# Fitting a nanobody to a charged face of an IS110 transposase

How do you grip a surface where acids and bases sit right beside greasy side chains? Charged groups need partners to repay the water they lose on binding, while hydrocarbon needs a snug fit. That was the problem posed by our target, an IS110 family transposase from Bacillota, possibly a single domain of it.

The target sequence: MKSILSVGMDVHKNSFSLCAYDGYTGEIVSESTFASDVKLVIKFIETLKSRYENDVEIKCGYEAGCLGYSLYKSLTARGVDCIILAPTTMQVSAKIRW

The starting nanobody: EVQLVESGGGLVQPGGSLRLSCTASGMTFRYNPSGWYRQAPGNQRELAATISPTGRTKYADSVKGRFTISRDKNTVYLQMNSLKPEDTAVYYCHLNALDRGINEVDYWGQGTQVTVSS

Co-folded model of the target and the binder:
Amino acid sequence: MKSILSVGMDVHKNSFSLCAYDGYTGEIVSESTFASDVKLVIKFIETLKSRYENDVEIKCGYEAGCLGYSLYKSLTARGVDCIILAPTTMQVSAKIRW
Amino acid sequence: EVQLVESGGGLVQPGGSLRLSCTASGMTFRYNPSGWYRQAPGNQRELAATISPTGRTKYADSVKGRFTISRDKNTVYLQMNSLKPEDTAVYYCHLNALDRGINEVDYWGQGTQVTVSS
């Protein structure tokens, strides 16, 4: 069975916070906060893919906000499987809070 | 601080078995590549067995069919069966972890001696 990682992104003007969760256990696999630079998001995702020997499905998501659709376009253009959540939709990680 | 502590080494007769354990503090084996390496006197450290985050295992040809790597959240194991004098070495636990999501860091245990002798 192929591994699944869900990456929640908390998007701010000057920083991105990413958290990757195992799709079956809900446990945090990796997390990082860095500058609001799409290339760093790509590096975060590619690092995970490499460690899983490309035997993983990764889906990213973030709430629509001031960056709106432009971040989605940038990520999709670089091959990232990404979705935009409604402004009031909680990320999966927020729902799993212990 | 990540610390790896090996146990289970010792003296065993040819044909015997040993089970090595390595416990991690401050880190998990489940989502991080890990494994066992060994170094005999006069030789370079060599891979014995590895296990990936997806559970995929790899073994050195010299141990295939005799050694089995496995893990749980905090511990990685090496079951060593049908031991031969050639398996005599210091066995090191290895963990490849991420620091801040994008920087790979290698951690090594201090090693446990395995001696196979009559």

Every structure and binding effect you will meet here came from computation, with nothing measured. Residues were numbered sequentially along each chain, without an antibody scheme.

At the start, the binder's CDR1 lay against target D22, T25, E27 and V29, and reached target R51. CDR2 met target R51, Y52 and E53, while CDR3 followed the target helix from K43 to R51. Each mutant was built on the best design so far, which I will call the baseline, and every change was to the binder.

## S52R+T54H

In the S52R+T54H mutant, the predicted bond with the target was stronger than in the baseline. Look at CDR2. Serine had offered target E53 a hydrogen bond; arginine formed a salt bridge with it and reached the backbone of target R51. Threonine had rested on target Y52, whereas histidine also hydrogen-bonded to its backbone and touched target E53 and D55. Longer hydrogen-bond donors plausibly suited this acidic corner. Both changes entered the baseline.

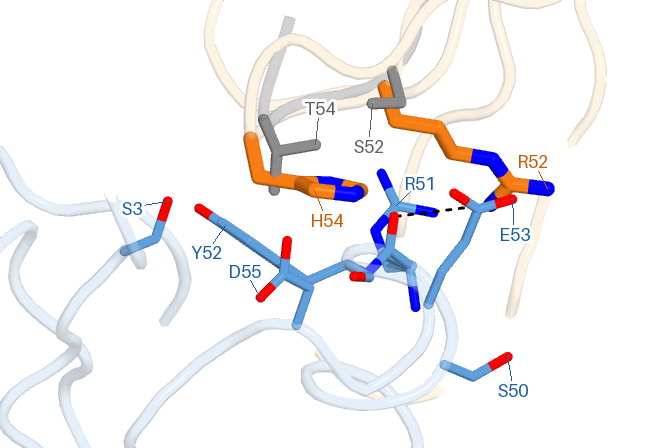
S52R+T54H beside target R51, Y52, E53 and D55, with old side chains gray, new ones orange and target residues blue. Here and below, any dashes link polar atoms that lie close in one sampled model; the text counts only contacts that most of the models share.

## P33D+P53V

With P33D+P53V, the binder may well have bound less avidly, by prediction. In CDR1, aspartate turned proline's packing on target R51 into a salt bridge, and in CDR2, valine kept proline's partners. But binder N32 lost its hydrogen bond to target R51, and binder H54 lost its bond to the target Y52 backbone. Perhaps the rigid prolines had been positioning their neighbors. We kept both prolines.

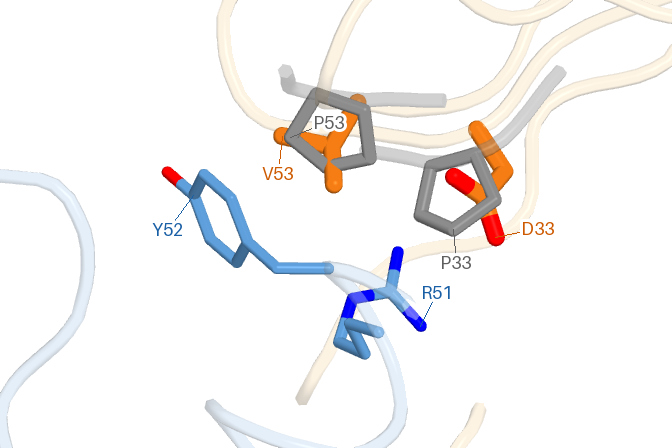
P33D+P53V with target R51 and Y52.

## H54S+L98Y+G101Y

Relative to the baseline, H54S+L98Y+G101Y seemed in the model to strongly disfavor complex formation. The short serine scarcely reached what histidine had held. In CDR3, Y98 kept leucine's contact with target T47 but lost target R51, and Y101 only grazed target T33. Binder I102 gained contacts, yet binder K58, N96 and R100 each lost a polar one. With damage in both loops, no single change could be blamed, and the baseline stood.

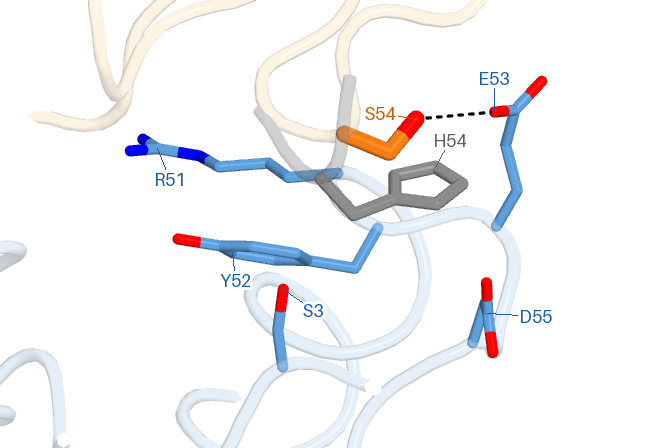
H54S near target Y52, E53 and D55.

## Y31L+N32R

For Y31L+N32R, predicted affinity was severely compromised. The model could not place this mutant reliably, so I can only tell you what was removed. Binder Y31 had packed on target D22, E27 and V29 and hydrogen-bonded to target T25 and E27, bonds a leucine side chain cannot make. Binder N32 had bonded to target R51, which an arginine might repel. Neither change was kept.

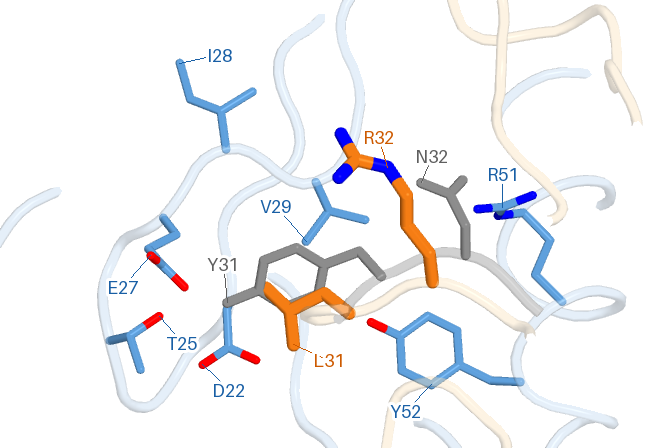
Y31L+N32R with target D22, T25, E27, V29 and R51.

## Y31A+A97W

With Y31A+A97W, the computed affinity fell steeply. Of tyrosine's partners, alanine retained only target V29. In CDR3, tryptophan merely brushed target R51, as alanine had before it. The stripped CDR1 contacts were the likelier cause, and the baseline stayed.

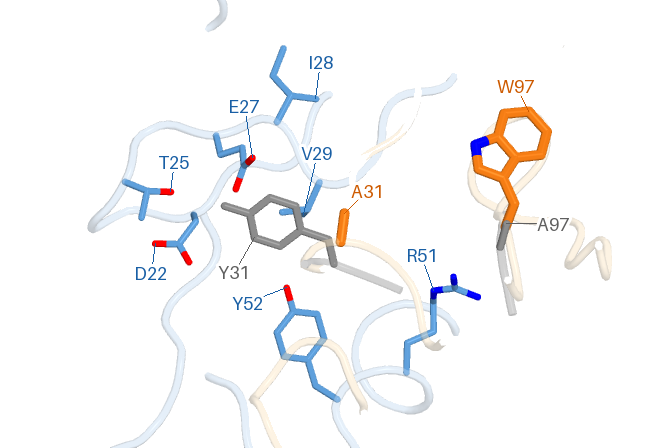
Y31A+A97W with target D22, E27, V29 and R51.

## Y31R+R52F+E104D

The predicted affinity of Y31R+R52F+E104D came out far behind the baseline, and no dependable binding geometry emerged. The changes removed the tyrosine ring, took away the charge facing target E53, and shortened the CDR3 acid that had paired with target R51. Any of them could have mattered, and all were dropped.

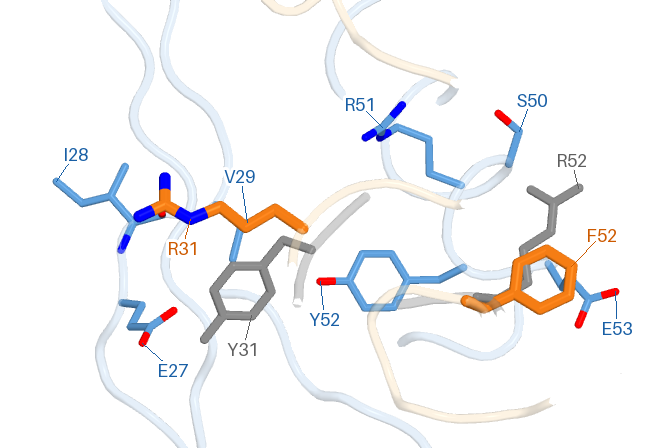
Y31R+R52F with target E27, V29, R51 and E53.

## N32Y+I102V

In N32Y+I102V, the modelled bond with the target was weaker. Tyrosine hardly touched target R51, to which asparagine had hydrogen-bonded. In CDR3, valine, a carbon smaller than isoleucine, held target K43 but lost target F44. Binder R52 also lost its bond to the target backbone. The fit apparently loosened at both ends, and we kept the baseline.

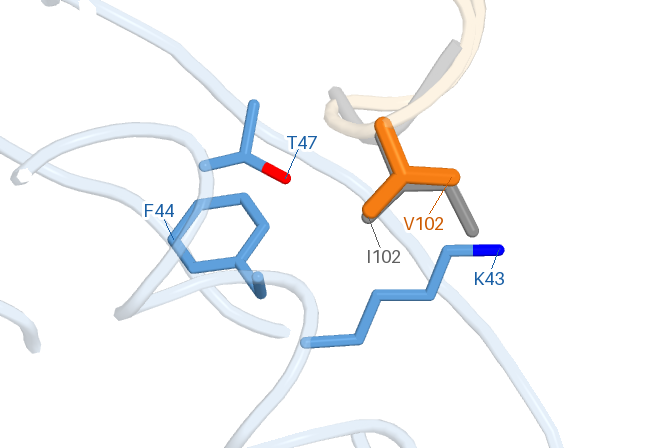
I102V beside target K43, F44 and T47.

## R100N+I102F

With R100N+I102F, the prediction was that the binder may well have bound more avidly. Position 100 kept its backbone hydrogen bond to target S32, which needs no particular side chain. Phenylalanine extended the packing at 102 from target K43 and F44 to target F34 and L40. Covering more of that hydrophobic patch was a plausible explanation, although the changes were not separated. This became the baseline.

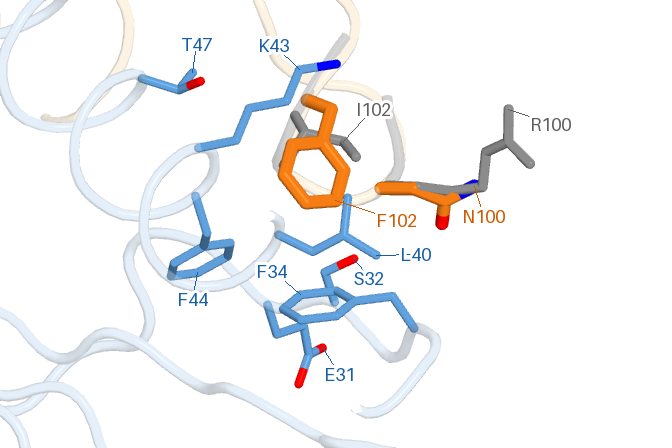
R100N+I102F with target S32, F34, L40, K43 and F44.

## R30K+Y31F+N100K

Relative to this baseline, R30K+Y31F+N100K seemed, as computed, to weigh heavily against complex formation. Binder K30 still paired with target E27, and binder K100 still bonded through its backbone to target S32. Phenylalanine packed where tyrosine had, but without the hydroxyl, the hydrogen bonds to target T25 and E27 vanished. The salt bridge from framework K73 to target E27 went too. That pointed to the hydroxyl, without proving it. Nothing carried forward.

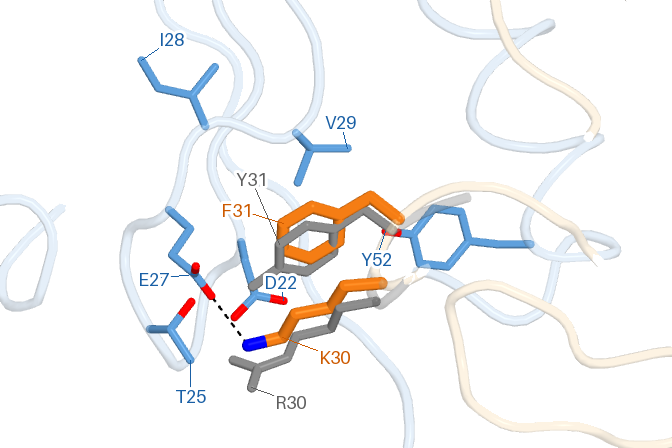
Y31F+R30K with target D22, T25, E27 and V29.

## A97W+G101K+F102I

For A97W+G101K+F102I, predicted affinity was improved. Glycine had only skimmed the target, while lysine hydrogen-bonded to the backbone of target T33. The restored isoleucine gave up target L40 but packed on target F34, K43, F44 and T47, and binder E104 settled against target T47 and R51. Tryptophan again hardly touched, so its contacts explained little. CDR3 seemed better seated overall, and all three changes joined the baseline.

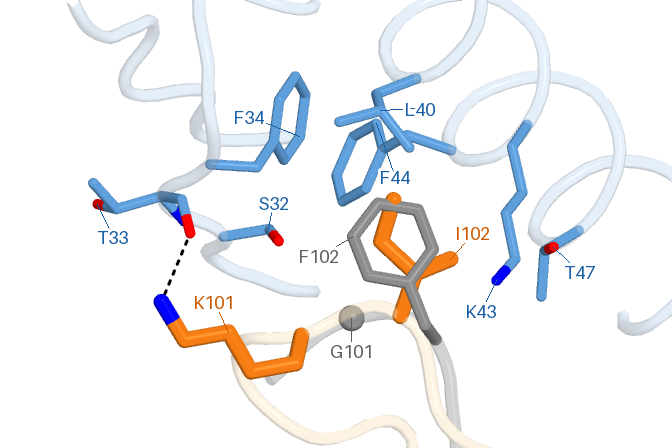
G101K+F102I with target T33, F34, K43, F44 and T47.

## D99E+I102T

With D99E+I102T, the modelled affinity dropped sharply, and the binder's placement became uncertain. In CDR3, D99 had only grazed target E31, so a longer acid might have brought like charges closer. Threonine put a polar group where isoleucine had met the hydrophobic patch. Both explanations were conjecture, and the baseline remained.

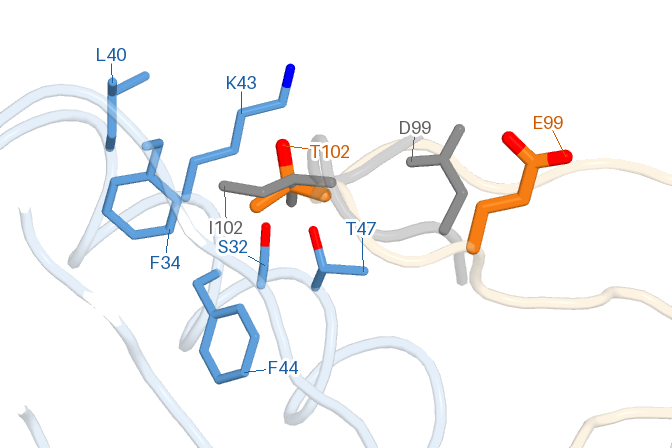
D99E+I102T with target F34, K43, F44 and T47.

## Y31K+P53E

The computed affinity of Y31K+P53E came out well behind, again without a trustworthy pose. Lysine might seem suited to the target's acids, but it lacked tyrosine's ring and hydroxyl. Glutamate replaced the proline that had packed on target R51 and Y52, adding negative charge near an acidic loop. We discarded both.

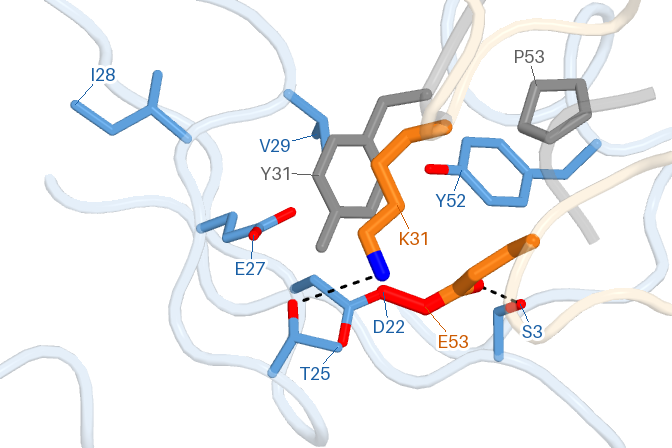
Y31K+P53E with target D22, E27, V29 and Y52.

## R52F+I102T

In R52F+I102T, the predicted bond was about as strong as in the baseline. Binder F52 still packed on target E53, though arginine's salt bridge and backbone bond were gone. Binder T102 lost target F34, kept target K43, F44 and T47, and added hydrogen bonds to target S32. Perhaps gains offset losses. You have seen each change in a much poorer mutant, so neither was ruinous in every setting. With no clear gain, the baseline stayed.

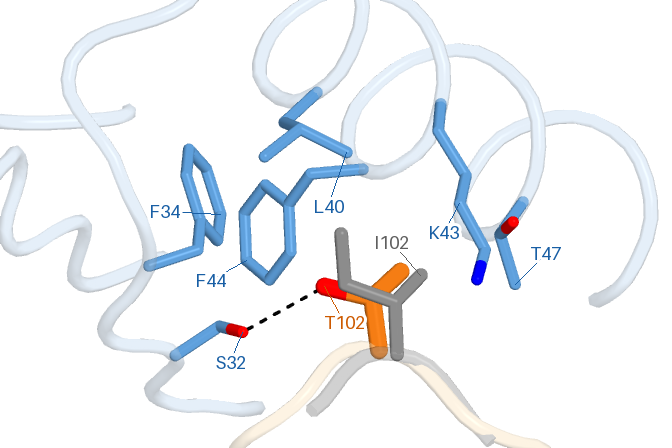
I102T with target S32, F34, K43, F44 and T47.

## R52K+H54P+N96W

With R52K+H54P+N96W, the model suggested far less avid binding and offered no reliable pose. Lysine preserved the charge at 52. Proline, however, could not donate histidine's hydrogen bonds to target Y52 and E53, and bulky tryptophan replaced the CDR3 asparagine that had bonded to target R51. Disturbing both polar networks probably cost too much, and none was retained.

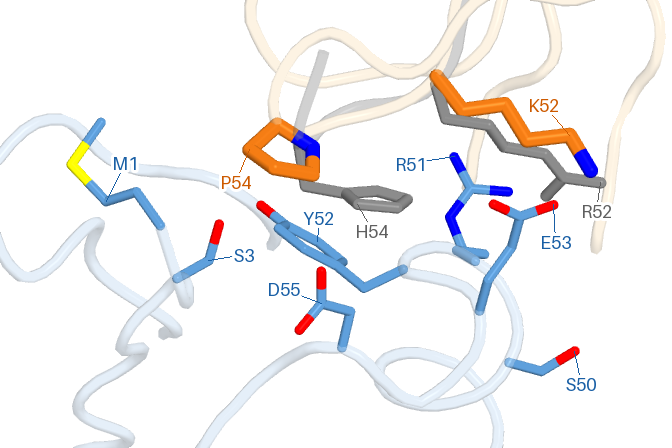
R52K+H54P, laid onto the baseline's pose, with target R51, Y52, E53 and D55.

## R30N+N100K

Relative to the baseline, R30N+N100K seemed to leave predicted complex formation about unaffected. Binder N30 gave up the salt bridge to target E27. Binder K100 lost the bond to target S32 but kept a backbone-to-backbone bond with target T33. Both positions appeared tolerant, which strengthened the case against Y31F in the earlier mutant. The baseline was unchanged.

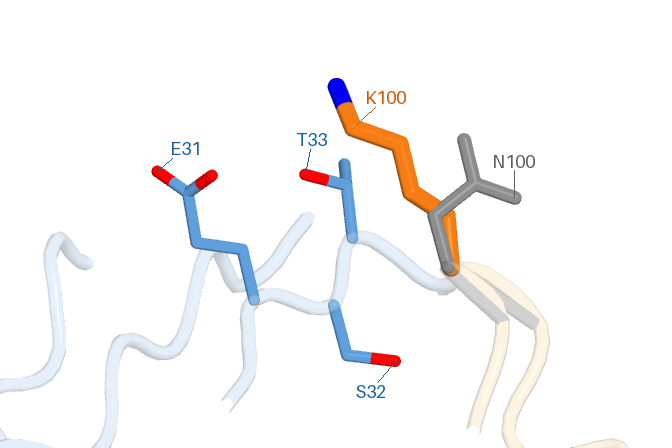
N100K beside target E31, S32 and T33.

## W97A+L98Y

For W97A+L98Y, computed affinity was compromised. Alanine made no lasting target contact. Leucine had fitted among target T47, L48 and R51, whereas tyrosine held only T47. New backbone bonds appeared elsewhere, but binder N96 and R52 lost their hydrogen bonds to target R51. Both mutants carrying L98Y had weakened the N96 contact, suggesting that the ring fitted poorly here. We kept the baseline.

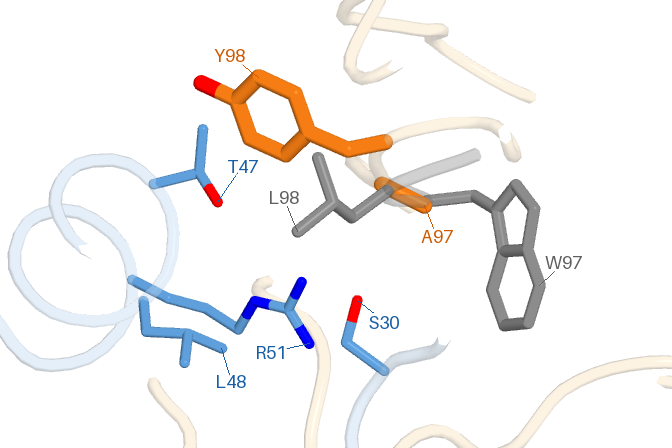
W97A+L98Y with target T47, L48 and R51.

## What the predictions favored

The best design was the one reached with A97W+G101K+F102I. It differed from the start by S52R+T54H+A97W+R100N+G101K and was predicted to bind far better, with a confidently modelled interface.

Its sequence: EVQLVESGGGLVQPGGSLRLSCTASGMTFRYNPSGWYRQAPGNQRELAATIRPHGRTKYADSVKGRFTISRDKNTVYLQMNSLKPEDTAVYYCHLNWLDNKINEVDYWGQGTQVTVSS

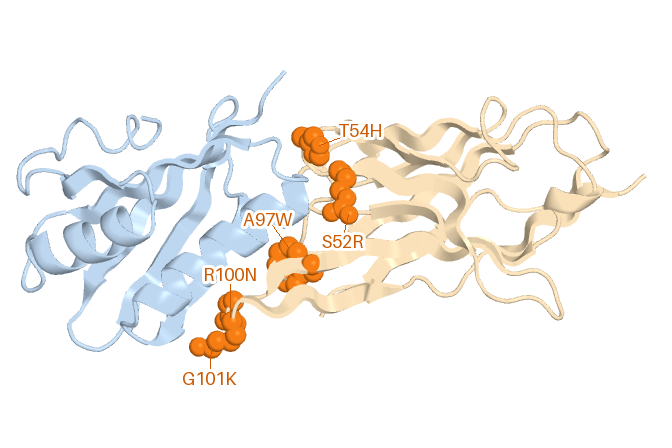
The final complex, with the target pale blue, the binder pale orange and side chains that differ from the start as orange spheres.

So what did this target want? The predictions favored tyrosine at binder position 31, its ring on target D22, E27 and V29 and its hydroxyl available to target T25 and E27. Every mutant that replaced it fared far worse, though always alongside other changes.

They favored surrounding target R51 with binder N32 and N96 for hydrogen bonds, P33, P53 and L98 for packing, and E104 for charge. Facing target E53 and D55, they favored donors and positive charge: binder H54, R56, K58 and, less strictly, R52. In CDR3, they favored K101 reaching the target backbone, and a side chain at 102 that covered target F44. Isoleucine, phenylalanine and threonine each did so in some setting. Binder positions 30 and 100 appeared more forgiving.

The things to avoid, on these predictions, were losing binder Y31, replacing H54 with serine or proline, putting aromatic rings at binder 32, 96 or 98, and gaining a salt bridge at the expense of the hydrogen bonds around it.